User: The target is methyltransferase type 11, possibly just one domain of it.

Target sequence: MTREELQQQVEAIRWFHQIPLGQGVITPGVDDTRAKLRRLRLPDSFAGQTVLDIGAWDGFFSFEAERRGAARVLATDSFSWSGAGWGRKAGFELARRVLNSRVEDRELDVLAISPETIGTFDVVFFLGVLYHMRHPLLALEKVASVTKRQLILETRVDLLGCRAPAMAFYVGDELNADATNWWAPNVAGLRDMLHAVGFKTVRVVARPPSWFTRLRRAVQHGRFSWRHFQRGRVAVHAWKE

Starting minibinder: MKTVDEVLKEVKEILKNPEITVIKKNDEKGTLKVVIKDDGKYYLIYFEIDGDDVYPQVERIKSPLQ

Modelled complex:
């Protein structure tokens, strides 16, 4: 495929991820994918391991697991692949084809995930999905049921000023004008939910901004910053053993 | 371990304009309540301190508290 043909196909797709496709082409996703990759602190190698990417979107992290040597990668999604709001699986399919990838795919709701439906995996990715779940604890139970060793989870968090484990509930499009957001935990709540579903160790690898940074931004940026003062994003690694 | 006085000092350092009022502090419980004025509006910030972790809650208010 020529660079021009590739660029034309890329431009016809609404992208979430920024994916290098070769020939100097990077997909124009809205996600700052390179920054997210750095924050996740992925293992340098997945050699000999199986990886499940739940909520794969355009597949960047599935292809990244493959690049890091995973013996098998399964990408699952339902929201972004068949949902009316974001678009289609076309980005994933184009990127997989152009990268000559062997990543497997299955369209599947998070709540339909189980060892009986897809088996179990050494490493599981659950990135930017939790806050879209109507039933977040049940979703984490399903995720845990297919995780043999390690979960890598990234999510929005809220209630950062609350010490007790807690969940924020969103009405309509309250969070970023996006009605597909239902819940966000605080960090204590996320940690406790992960322990409750069977993870023994939880390590925060990317923290939300400190209270100091959030206060400074609130003072510098005015009302917008005060509105988001309690909110952030977190990335964690969790282990079964 | 952060103390109430350390948190207050850090808040004062952030706020280069000293429109901050300390409403209450409790060294034993590790709590601090302040009012700040920002863009003509008043905000009550309640800090809870647990070891090195600091938990601020923010509420917009109509006027400074006594």
């Amino acid at each position: 495929m020529t660079r021009e043909e590739l660029q034309q196909q890329v431009e016809a797709i609404r992208w979430f991820h920024q994916i290098p496709l070769g020939q100097g082409v990077i997909t124009p996703g809205v996600d700052d994918t390179r920054a997210k990759l750095r924050r996740l602190r992925l293992p340098d190698s997945f050699a000999g391991q199986t990886v499940l990417d739940i909520g794969a979107w355009d597949g960047f992290f599935s292809f990244e697991a493959e690049r890091r040597g995973a013996a098998r990668v399964l990408a699952t999604d339902s929201f972004s692949w068949s949902g009316a709001g974001w678009g289609r699986k076309a980005g994933f399919e184009l990127a997989r084809r152009v990268l000559n990838s062997r990543v497997e795919d299955r369209e599947l709701d998070v709540l339909a995930i189980s060892p009986e439906t897809i088996g179990t995996f050494d490493v599981v990715f659950f990135l930017g999905v939790l806050y879209h779940m109507r039933h977040p604890l049940l979703a984490l139970e399903k995720v845990a049921s297919v995780t043999k060793r390690q979960l890598i989870l990234e999510t929005r968090v809220d209630l950062l000023g609350c010490r007790a484990p807690a969940m924020a509930f969103y009405v309509g499009d309250e969070l970023n004008a996006d009605a597909t957001n239902w819940w966000a935990p605080n960090v204590a709540g996320l940690r406790d939910m992960l322990h409750a579903v069977g993870f023994k160790t939880v390590r925060v690898v990317a923290r939300p901004p400190s209270w100091f940074t959030r206060l400074r931004r609130a003072v510098q940026h005015g009302r917008f910053s005060w509105r988001h003062f309690q909110r952030g994003r977190v990335a964690v690694h969790a282990w079964k053993e | 371990m952060k103390t109430v006085d350390e948190v207050l000092k850090e808040v004062k350092e952030i706020l280069k304009n000293p429109e901050i009022t300390v409403i209450k502090k409790n060294d034993e419980k590790g709590t601090l309540k302040v009012v700040i004025k920002d863009d003509g509006k008043y905000y009550l910030i309640y800090f809870e301190i647990d070891g090195d972790d600091v938990y601020p809650q923010v509420e917009r208010i109509k006027s400074p508290l006594q």

Expert: All structures and binding outcomes here are predicted by computation, and none is measured.

User: The first step is V7F with V54M. What do these binder residues touch?

Expert: Both valines, in helix 1 and strand 4, rest against the target's W211. Predicted binding is weaker, so the starting design remains the template, the best so far. No reliable pose emerges; the larger side chains may crowd the tryptophan.

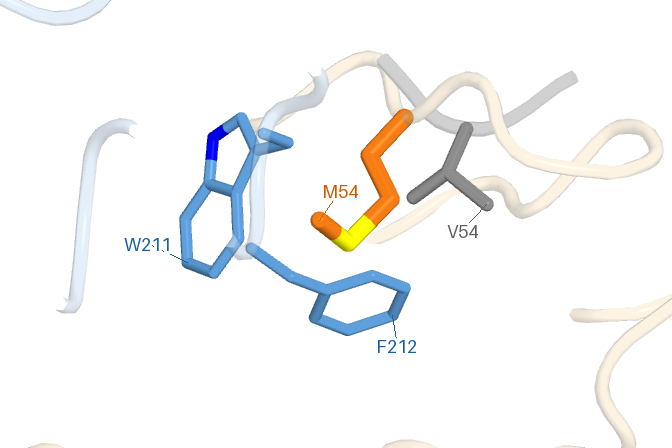
V54M beside target W211 and F212, with the old side chain gray, the new orange and target residues blue. These views use one predicted model apiece and draw its polar contacts as dashes; only those that persist from model to model count as bonds in the text.

User: What about F47L and E48V in strand 3?

Expert: F47 contacts the target's W211, and E48 its R163. The pair weakens predicted binding and leaves the pose uncertain. Losing an aromatic ring or an acid near arginine could be responsible.

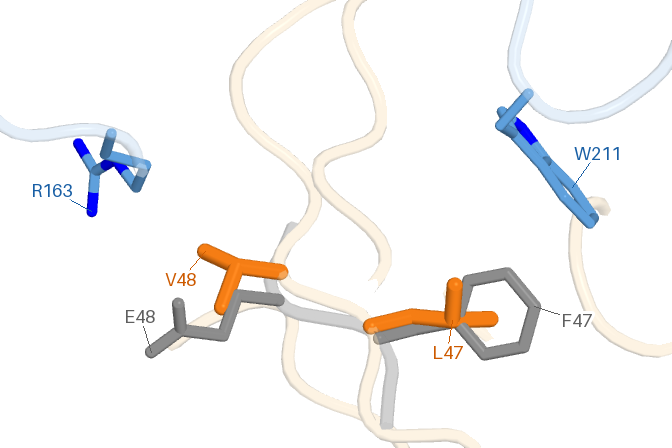
E48V and F47L with target R163 and W211.

User: And V11Y with I36M?

Expert: V11 in helix 1 meets target W211 and L215, while I36 in strand 2 meets W226. Binding is predicted to be weaker, with no dependable placement. Tyrosine may be too bulky here.

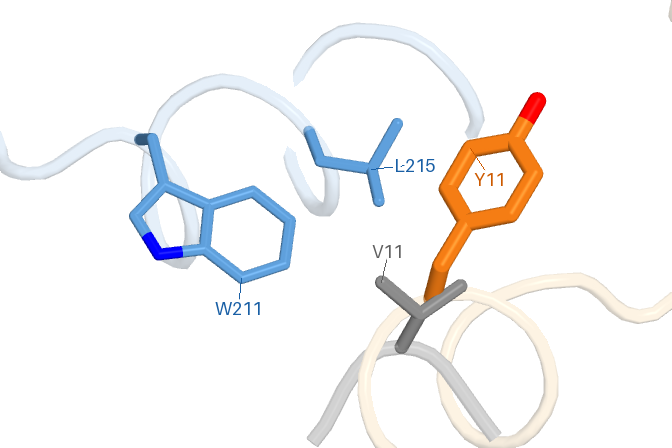
V11Y with target W211 and L215.

User: How do K33R and V58A fare?

Expert: K33 in strand 2 has no lasting target contact; V58 in strand 4 lies against target W226 and F229. The prediction is weaker binding, without a settled pose. Alanine probably covers those rings less well.

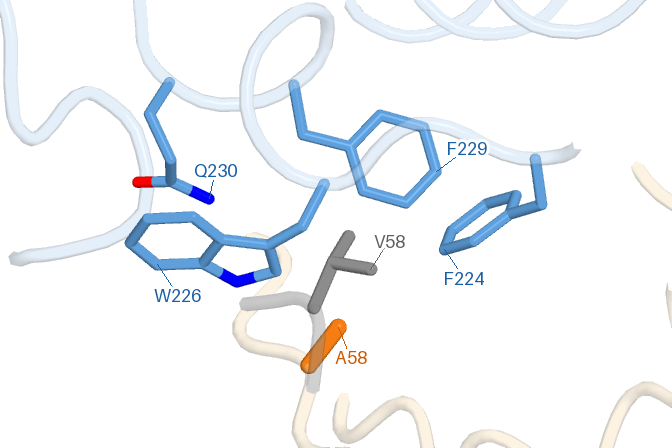
V58A with target F224, W226, F229 and Q230.

User: Suppose V7F is paired with I45Q.

Expert: V7 touches the target's W211, and I45 in strand 3 its W226. Predicted binding weakens, and the docking is unclear. Both variants with F7 lose ground, though polar glutamine beside a tryptophan could also explain this one.

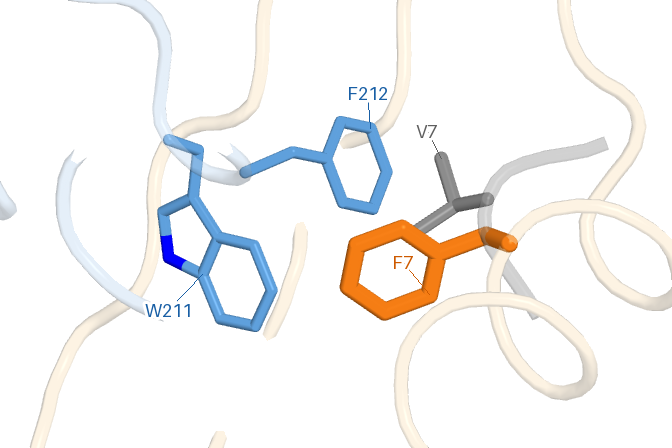
V7F with target W211 and F212.

User: What happens with E10W and D38F?

Expert: E10 in helix 1 leans on target W211 and F212; D38 in strand 2 only grazes V219 and W226. Predicted binding is much weaker. No trustworthy pose shows why, but the added rings may not fit.

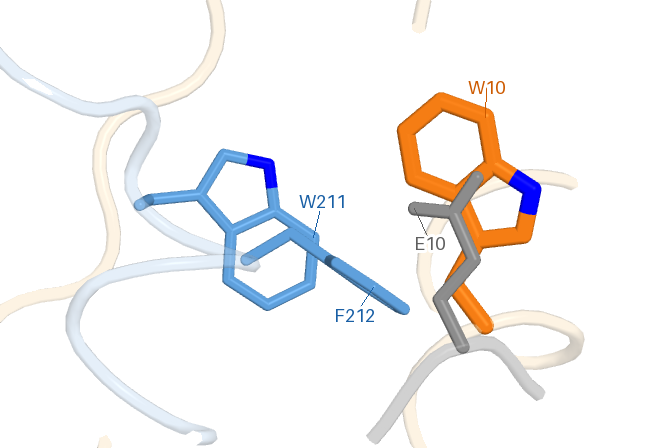
E10W, overlaid on the earlier design's pose, with target W211 and F212.

User: Next comes L15M with Y55L.

Expert: L15 in helix 1 contacts target V219, and Y55 in strand 4 lies along G161 and R163. This gives weaker predicted binding and an unresolved pose. A flat ring may suit that target loop better than leucine does.

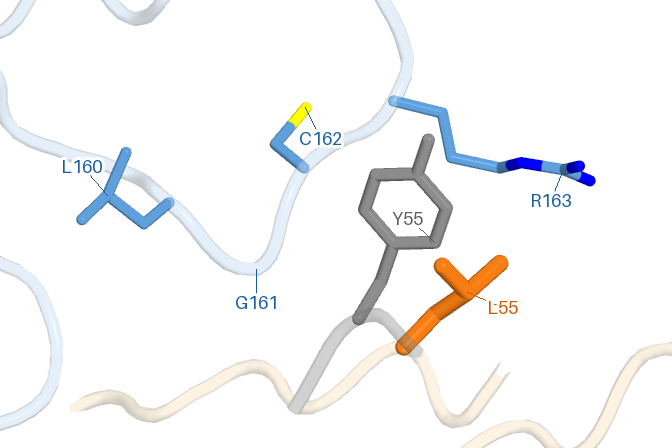
Y55L with target L160, G161, C162 and R163.

User: What do D38I and P56A do?

Expert: D38 skims target V219 and W226. P56 in strand 4 contacts W211 and F229 and makes a backbone hydrogen bond to Q230. Predicted binding is much stronger, and this becomes the template.

I38 packs against target F224, while A56 touches W226 and F229 and hydrogen-bonds backbone to backbone with G161. Alanine supplies the backbone NH that proline lacks, and isoleucine suits an oily surface. Either or both may account for the gain.

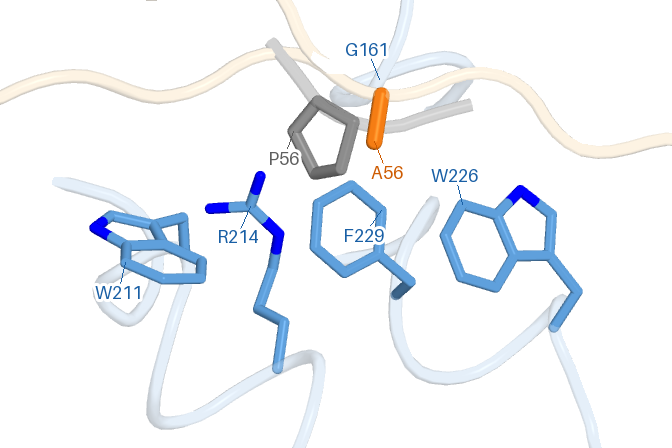
P56A with target G161, W211, R214, W226 and F229.

User: On that template, what about E10Q and E48H?

Expert: E10 touches the target's W211, and E48 now forms a salt bridge with its R163. The result is far weaker predicted binding, so the template stays. Q10 keeps its contact, but H48 merely rests against R163. The lost charge pairing is a plausible cause.

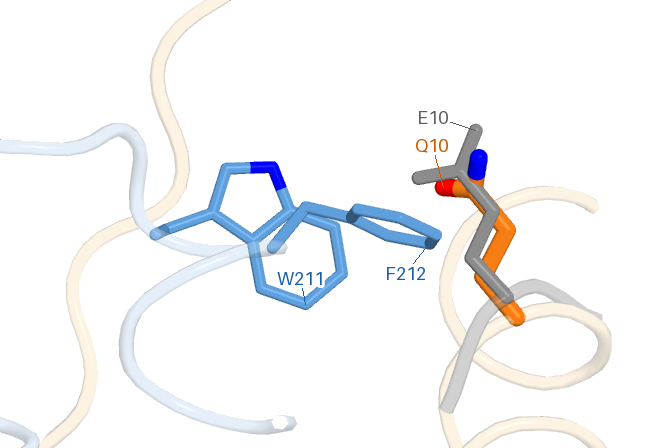
E10Q with target W211 and F212.

User: And K2I with Y55F?

Expert: K2, in a binder loop, contacts target W211; Y55 covers G161, C162 and R163. Predicted binding gets stronger, and both mutations are carried forward. I2 hardly reaches W211, while F55 keeps the tyrosine's contacts, suggesting the hydroxyl is dispensable. Binder I36 and I38 also extend their packing, to F224 and to V219 and R223 respectively, which may help.

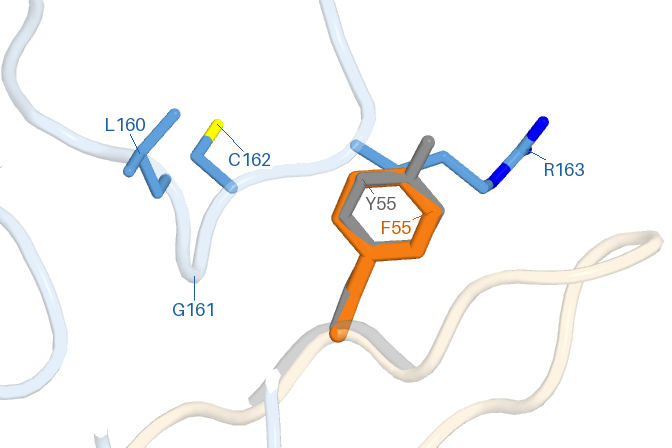
Y55F with target L160, G161, C162 and R163.

User: How does I38A with D50Y compare?

Expert: I38 nestles among target V219, R223 and F224, and D50 in strand 3 forms a salt bridge with R163. Predicted binding becomes far weaker. A38 reaches only F224, and Y50 touches R163 without pairing charges. Both losses could matter.

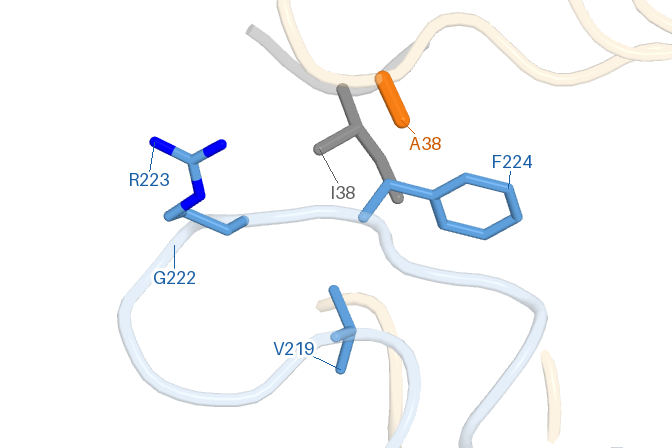
I38A with target V219, G222, R223 and F224.

User: What if the mutations are Y43F and D50S?

Expert: Y43 in strand 3 sits against the target's F224, and D50 pairs with its R163. Weaker binding is predicted. F43 retains its contact and S50 hydrogen-bonds to R163, probably a poor substitute for a salt bridge. Binder I36 and I38 also lose packing.

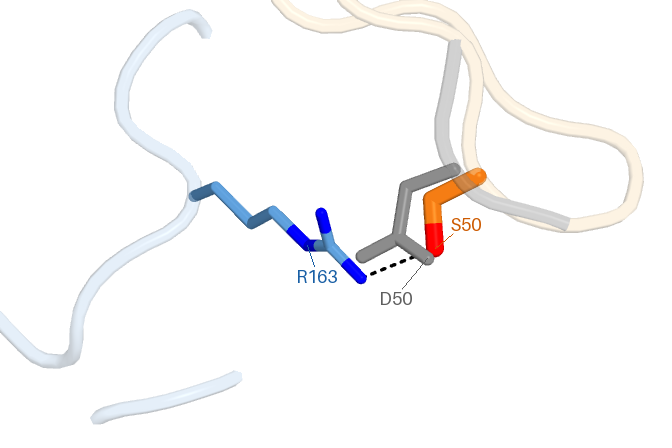
D50S with target R163.

User: What about E10G and P18H?

Expert: E10 contacts target W211, while P18, in a binder loop, makes no consistent contact. Predicted binding is stronger, making this the new template. G10 only brushes W211 and F212, and H18 stays unengaged, so their own contacts don't explain it. Newly formed packing of binder E13 on F212 and I45 on W226 may contribute.

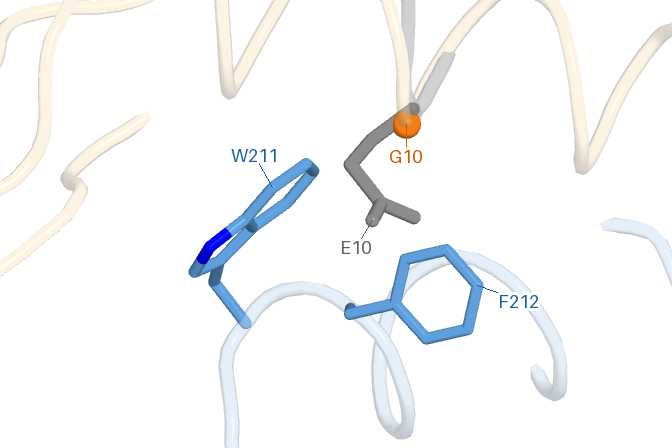
E10G with target W211 and F212.

User: And D50N with F55M?

Expert: D50 holds its salt bridge to target R163, and F55 spans G161, C162 and R163. Together the mutations make predicted binding much weaker. Neutral N50 scarcely meets R163, and M55 loses C162. Both the charge and the ring seem useful, though their effects aren't separated.

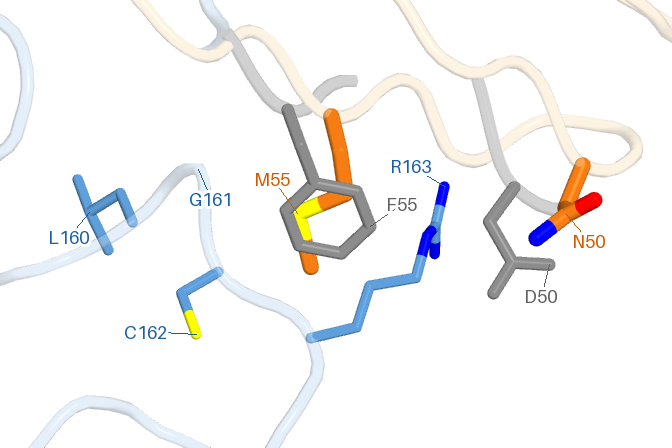
F55M and D50N with target L160, G161, C162 and R163.

User: How about F47L with V58N?

Expert: F47 now contacts target L215, and V58 contacts F224 and W226. Predicted binding is far weaker. The binder shifts, with L47 meeting W211 and N58 keeping only W226. Polar asparagine likely suits this aromatic patch poorly, but the smaller leucine may share the blame.

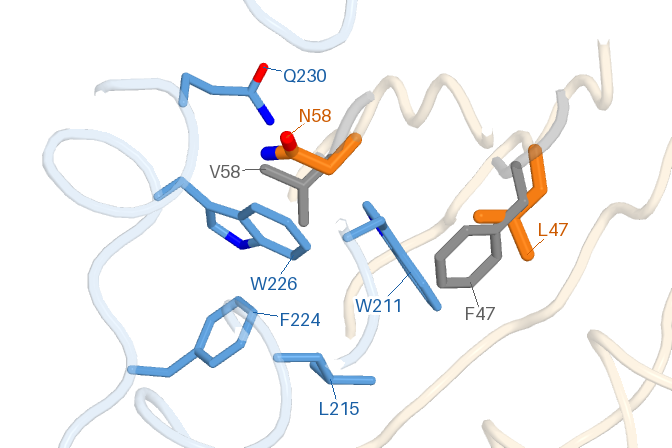
V58N and F47L with target W211, L215, F224, W226 and Q230.

User: Which design comes out best overall?

Expert: The template carrying K2I, E10G, P18H, D38I, Y55F and P56A. Its interface is confidently modelled, and its predicted binding is much stronger than the start's.

Final sequence: MITVDEVLKGVKEILKNHEITVIKKNDEKGTLKVVIKIDGKYYLIYFEIDGDDVFAQVERIKSPLQ

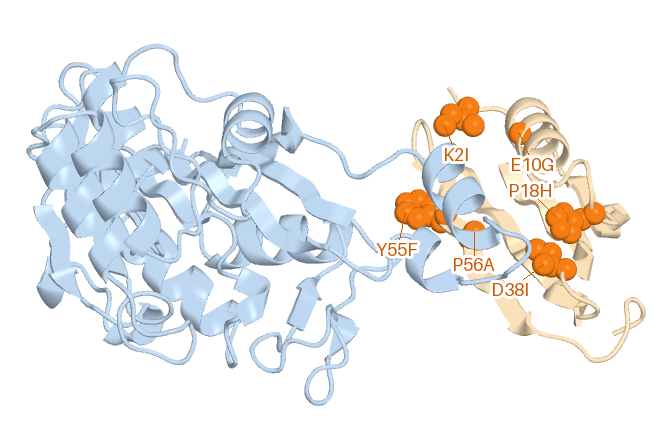
The final complex, with the target pale blue, the binder pale orange and side chains differing from the start as orange spheres.

User: What does this target want from a binder?

Expert: The predictions favor broad nonpolar packing with acids alongside, although paired mutations leave individual contributions uncertain.

Binder V7, V54, I14, L15 and F47 cover the target helix from W211 to V219, with E13 against F212. Binder I36, I38, Y43, I45 and V58 gather around target F224 and W226, where branched hydrophobic side chains look suitable at 38, 45 and 58.

At the target's G161 to R163 loop, the predictions favor an aromatic ring at binder position 55, an alanine with its free backbone NH at 56, and acids at 48 and 50 near R163. Binder D53 adds a salt bridge to target R207.

They argue against added bulk at binder positions 7, 10, 11 and 54, smaller residues at 38, 47 and 58, polar ones at 45 and 58, and removing the acids near R163.